The target is a PKD domain-containing protein from Tetrasphaera jenkinsii.

Target sequence: MAMITDAFHKTPLAAPQLTMQPPGGKTLVTLPNFFQVSWPDRGVLPGELDTLSAADWFGMNITLKPELNSITYSFGDGSTVGPTLNLGGPYPSGDITKTFDEAGEFQVSADAVYTGWVSIDGSEWIEIPGTVAIAGTPERVSVKTARNSLYLS

Starting minibinder sequence: NSKGVTVKVLVSSPEDIDLAKYYAAYIQQIVDQNSDKTPEEVKDILAERLNLNGEDPGFKIYLIV

Backbone model:
Amino acid sequence: MAMITDAFHKTPLAAPQLTMQPPGGKTLVTLPNFFQVSWPDRGVLPGELDTLSAADWFGMNITLKPELNSITYSFGDGSTVGPTLNLGGPYPSGDITKTFDEAGEFQVSADAVYTGWVSIDGSEWIEIPGTVAIAGTPERVSVKTARNSLYLS
Amino acid sequence: NSKGVTVKVLVSSPEDIDLAKYYAAYIQQIVDQNSDKTPEEVKDILAERLNLNGEDPGFKIYLIV
Repeated sequence: MAMITDAFHKTPLAAPQLTMQPPGGKTLVTLPNFFQVSWPDRGVLPGELDTLSAADWFGMNITLKPELNSITYSFGDGSTVGPTLNLGGPYPSGDITKTFDEAGEFQVSADAVYTGWVSIDGSEWIEIPGTVAIAGTPERVSVKTARNSLYLS
Repeated sequence: NSKGVTVKVLVSSPEDIDLAKYYAAYIQQIVDQNSDKTPEEVKDILAERLNLNGEDPGFKIYLIV
């Protein structure tokens, strides 16, 4: 089990990618922003099987299955959402939203926690003890103030 | 009442058009949620909620009655 736990911790697990609507990394104070996690085309995705080389494992077929345990969203102003399994969604129905109260530059990110399962030579899935934390790449969000004129016609 | 008031947001730069669309949609939501108010009352509500004293180039909001 210790060697399997070590192998899981070395798995290149997919880092969550965080996108915002409005796109382009620019928003306004008071405007609600919508966040969504997606997965890159690289790394081992949640639920994706990773079969290890039998040559490295005494001829055994070791298959790992990572499972997403949680996502935590950080918005750069000290606020967070999570741990949660909610991956958010697009405007207007997405559940993960943030409204900034002050202008500034903020780093937004989503961080994943994975658990894992192992199958040895086609066995039933056995839970690997412990978790693996994978930080998503922070994205910069520029929050601007607005100077608006209101007109009635 | 403000029933039927339409929101239009004008921007000075083409690069802000997409942001302006999200902003207009949010403002329209507030207008629709306050359909029992007069257009002047809605204008006051928006001025407060949108923190309009910023120094950025203006987004001009039109309430079309």

All structures here are predictions, and every binding outcome is inferred from them rather than measured.

Design 1 carries L63W, in the binder's second strand, and the modelled interaction gets weaker. L63 forms backbone hydrogen bonds with target Y151 and S153 and rests against L152, whereas W63 holds no consistent contact. Binder Y62 also loses target Y151, suggesting that the bulky indole disturbs the pairing of the strands.

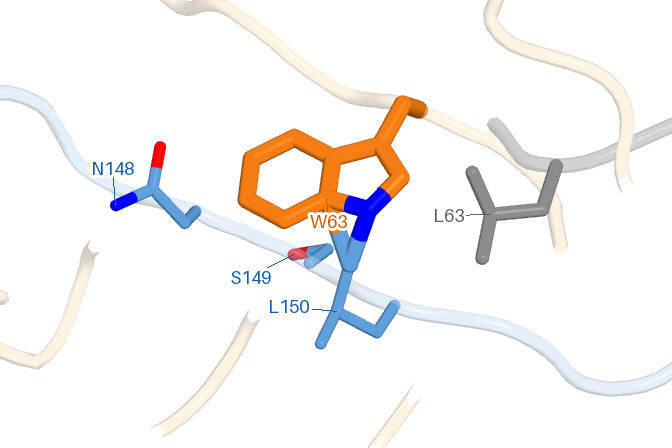
L63W near target N148, S149 and L150 (blue), with the old side chain gray, the new one orange and the old binder overlaid on the new pose. In every panel, a dashed line is a polar contact in that particular model; the text counts only contacts that most of the models share.

Design 2 introduces I61R in the same strand, and predicted affinity decreases. The binder shifts, and the arginine touches target N148 and S149 but lacks isoleucine's contact with L150 and its backbone bonds to S149 and Y151. A long, charged side chain probably suits this nonpolar spot poorly.

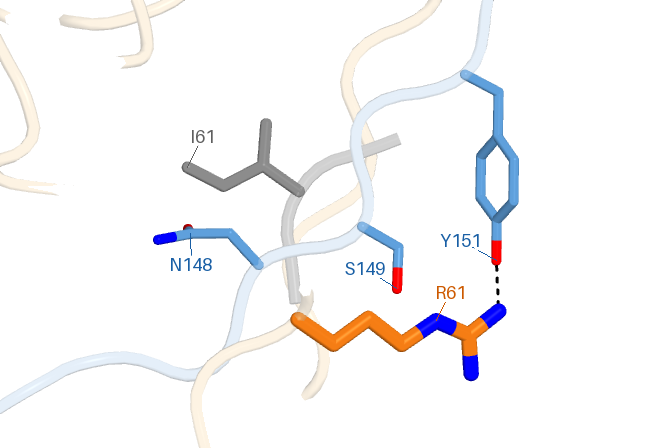
I61R near target N148, S149 and Y151, with the old binder overlaid on the new pose.

Design 3 combines L46F in the second helix with G54K in a loop and comes out far behind in the prediction. Originally, L46 only grazes target L150, and G54 grazes target T145, A146 and R147. The mutant cannot be placed reliably on the target, so contacts cannot show which mutation is responsible.

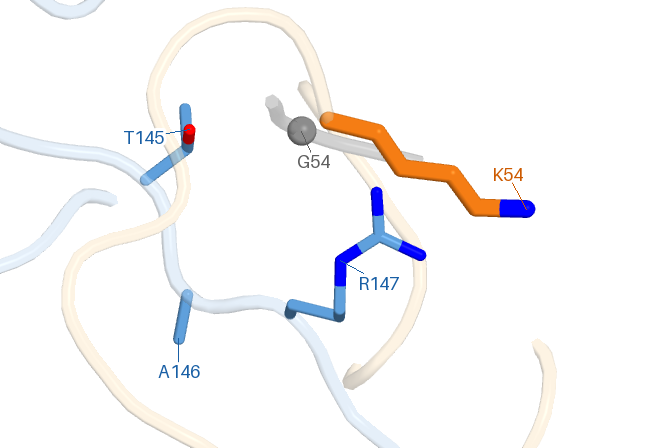
G54K beside target T145, A146 and R147.

Design 4, with L19M in the first helix and P39W in the second, is expected to be a weaker binder. M19 keeps leucine's contacts with target P22, K26, T27 and L28, and W39 still meets target L152. Among other changes, binder L63 trades target L152 for L150. These contacts do not clearly explain the loss or assign it to either mutation.

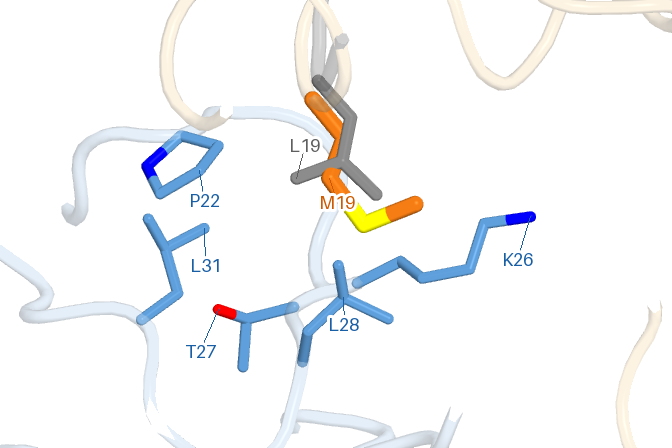
L19M among target P22, K26, T27, L28 and L31.

In design 5, the loop mutation D16E is expected to reduce affinity. Both acids form a salt bridge with target K26, so the extra methylene adds no contact. Binder Y22 leaves target P23 for L31 and the backbones of Q21 and P32, but the cause of the decline is unclear.

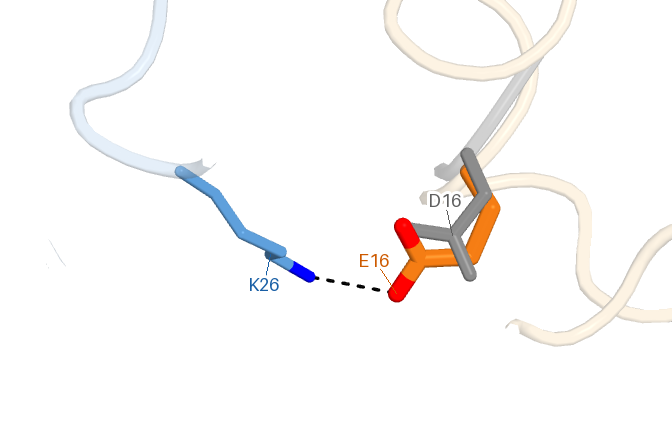
D16E next to target K26.

Design 6 makes R49K in the second helix, and predicted affinity increases. Both side chains only brush target T30, but binder V65 gains a backbone hydrogen bond with target S153, extending the strand pairing. The benefit therefore seems indirect. R49K becomes part of the parent sequence.

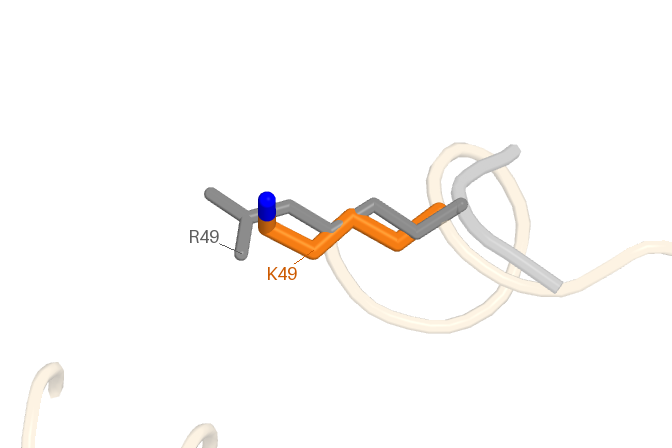
R49K, with no target residue near enough to be shown.

With L46Q, in design 7, the modelled interaction gets much weaker. In the parent sequence L46 now lies against target L150, whereas glutamine only skims N148. The binder moves, and its P39 and K43 both lose target L152. A polar amide is probably a poor substitute for the leucine-to-leucine contact that helps seat this helix.

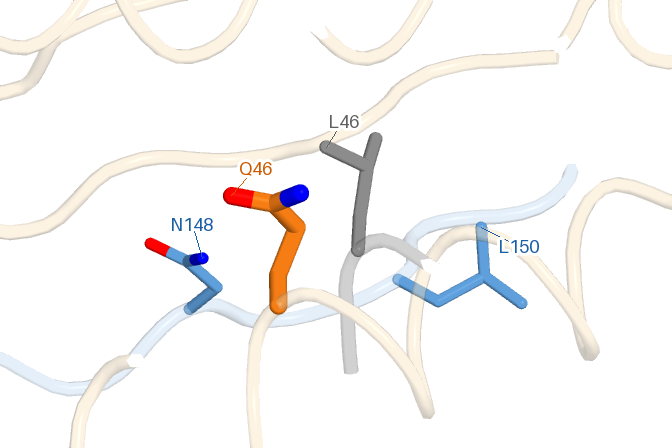
L46Q near target N148 and L150.

Design 8 pairs Y22L in the first helix with D56K in a loop, and predicted affinity is about unchanged. L22 retains target Q21, P22 and Y91, exchanges P23 for L31 and loses the hydrogen bond to Q21. K56 gives up aspartate's bonds to the backbone of target T145 and R147. Either these bonds matter little or the mutations offset each other, and neither mutation is kept.

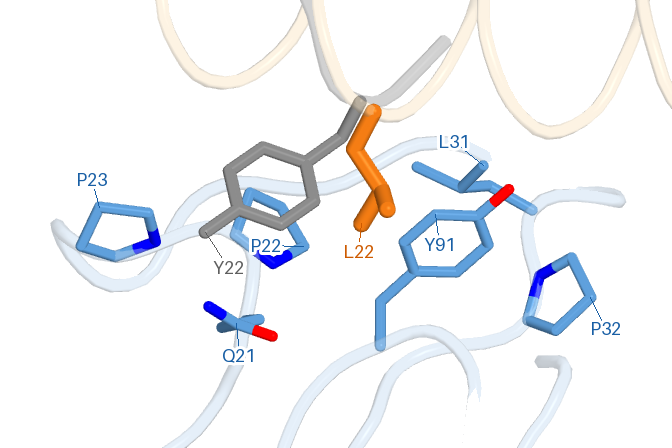
Y22L among target Q21, P22, P23, L31, P32 and Y91.

Design 9 places K43Y in the second helix and is expected to be a much weaker binder. Like lysine, tyrosine lies against target L150 and L152, but binder P39 and L46 lose their contacts with these leucines. The rigid ring may crowd out neighbours that the flexible lysine chain accommodates.

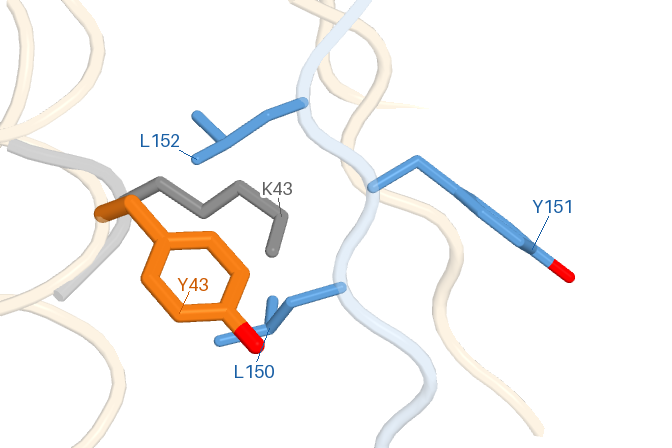
K43Y alongside target L150, Y151 and L152.

Design 10, carrying N51D in a loop and G58E in the second strand, comes out ahead in the prediction. Position 51 goes from glancing contacts to a backbone hydrogen bond with target N148. E58 keeps glycine's backbone pairing with target R147 and adds packing, further hydrogen bonding and a salt bridge to that residue. Charge complementarity is a plausible contributor, although neither mutation is tested alone here. Both join the parent sequence.

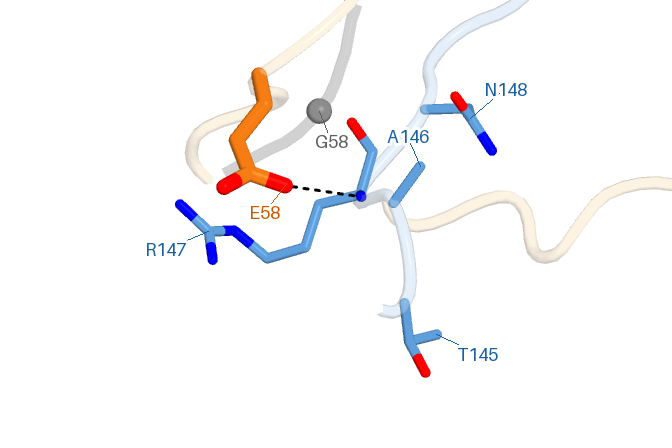
G58E beside target T145, A146, R147 and N148.

Design 11 has Y23L in the first helix together with D51E, and predicted affinity decreases sharply. Y23 contacts target L28, A146 and N148 and hydrogen-bonds to N148, whereas leucine hardly reaches L31 and N148. E51 preserves the backbone bond to target N148. Loss of the tyrosine's reach and hydroxyl is a likely cause, but D51E may contribute.

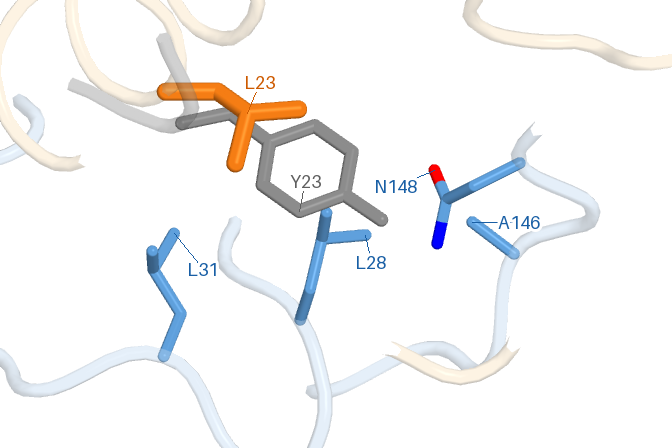
Y23L near target L28, L31, A146 and N148.

Design 12 reverses a charge with E58R, and the modelled interaction gets weaker. The backbone bond to target R147 survives, and R58 adds contacts with target K144 and T145. However, two neighbouring positive charges replace the salt bridge, which supports the idea that an acid suits this site.

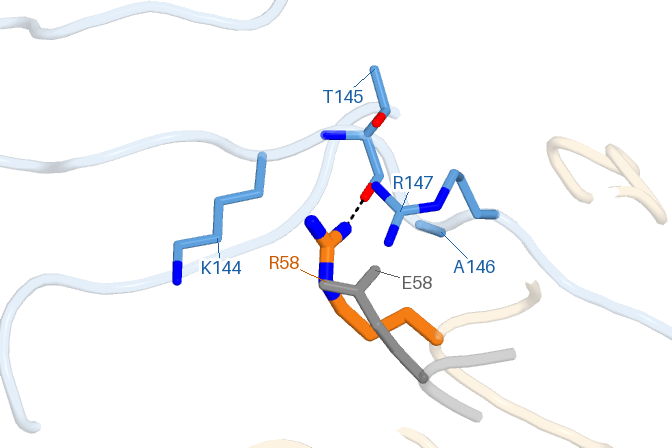
E58R beside target K144, T145, A146 and R147.

Design 13, with D51G, comes out roughly level in the prediction. Glycine makes the same backbone hydrogen bond to target N148, while binder L50, L52 and N53 pick up contacts nearby. The aspartate side chain thus appears dispensable, hinting that G58E matters more in design 10. The parent sequence retains D51.

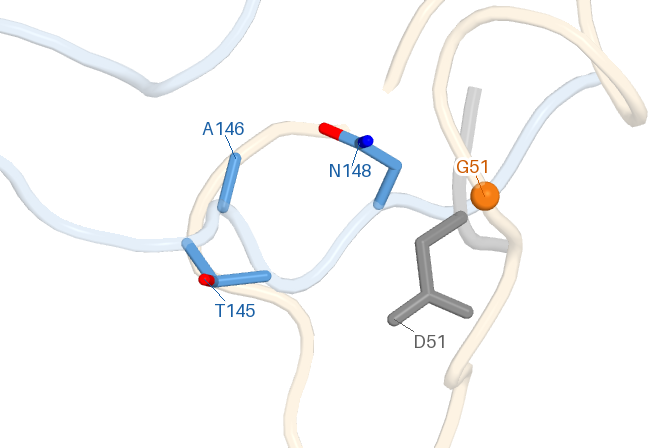
D51G near target T145, A146 and N148.

In design 14, Y62H in the second strand is expected to reduce affinity greatly. Both rings lie against target Y151, although the smaller, more polar histidine may cover it less well. Elsewhere, binder Y22 rearranges its contacts and binder D56 loses a backbone bond to target R147. The contacts alone do not account for so large a drop.

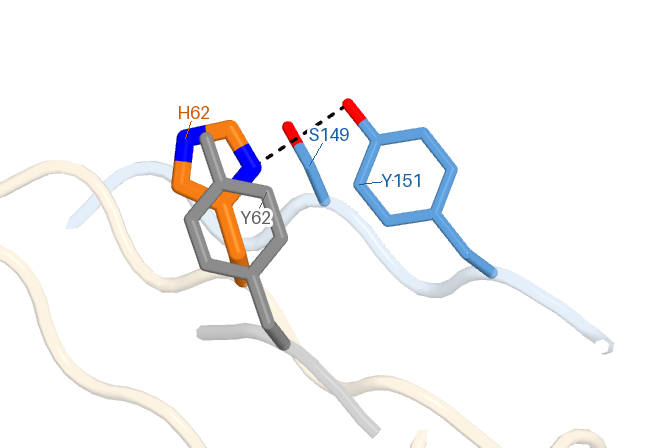
Y62H near target S149 and Y151, with the old binder overlaid on the new pose.

Design 15 combines Y23I with the second-strand mutation I64T and comes out behind in the prediction. I23 touches target L28 and L31 but loses A146 and N148, including the hydrogen bond. Position 64 has only marginal contact with target S153 in either form. As in design 11, an aliphatic residue seems unable to replace Y23, though an accompanying mutation again prevents firm attribution.

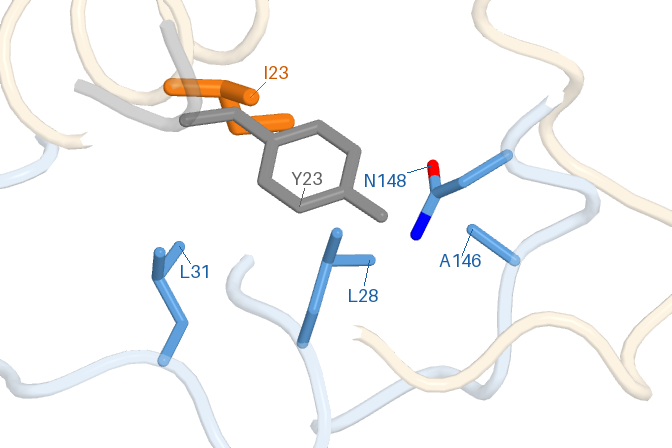
Y23I among target L28, L31, A146 and N148.

Design 16 introduces L52Q in the loop after the second helix, and the modelled interaction gets stronger. Leucine rests against target N148 and L150. Glutamine instead lies against target T145 and A146 and hydrogen-bonds to T30 and the backbones of V29 and A146. Its amide can both donate and accept hydrogen bonds, which probably helps it bridge these two target segments. Elsewhere, binder E15 gains a salt bridge to target K26 and binder Q29 a hydrogen bond to target Y91, while some loop contacts are lost. L52Q is kept.

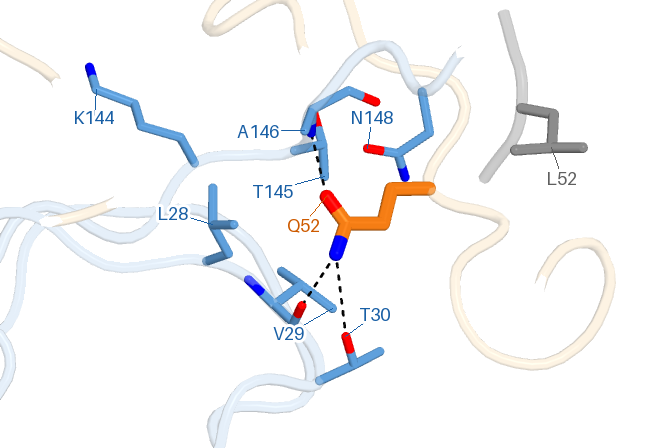
L52Q near target V29, T30, T145, A146 and N148, with the old binder overlaid on the new pose.

Design 16 is the best overall. It carries R49K, N51D, L52Q and G58E and is expected to be a much stronger binder than the starting sequence.

Final sequence: NSKGVTVKVLVSSPEDIDLAKYYAAYIQQIVDQNSDKTPEEVKDILAEKLDQNGEDPEFKIYLIV

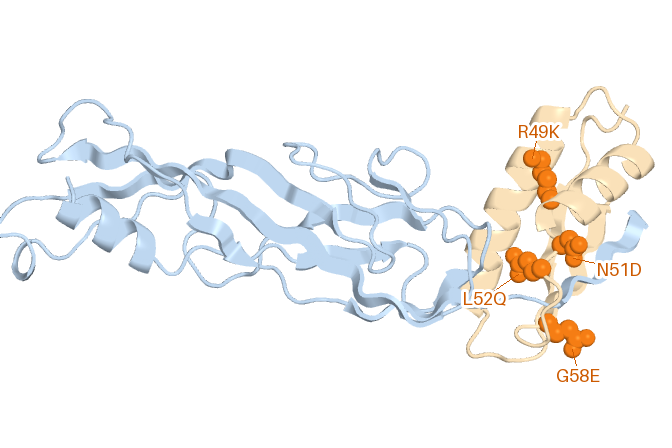
The final complex, with the target pale blue, the binder pale orange and the side chains that differ from the start shown as orange spheres.

For this target, the predictions favor a binder whose residues 57 to 65 pair backbone to backbone with the target strand from R147 to S153. Along that stretch they prefer aliphatic side chains at binder I61 and L63, and tyrosine at position 62 against target Y151. Binder P39, K43 and L46 in the second helix cover target L150 and L152, where a flexible lysine and a nonpolar leucine appear to fit well. In the first helix, L19 and Y23 meet target L28, and Y23 also hydrogen-bonds to target N148.

Around the binder's loops, the predictions favor polar side chains: glutamine at 52 to reach target V29, T30 and A146, aspartate rather than glutamate at 16 opposite target K26, and acidic residues near target R147. In the final model, binder E55 supplies the salt bridge to that arginine while E58 lies against it. Lysine is preferred to arginine at 49 despite little direct contact, and position 51 tolerates glycine.

The changes to avoid, according to the predictions, are bulky rings at binder positions 43 and 63, arginine at 58 or 61, glutamine at 46, histidine at 62 and, less certainly, aliphatic replacements for Y23.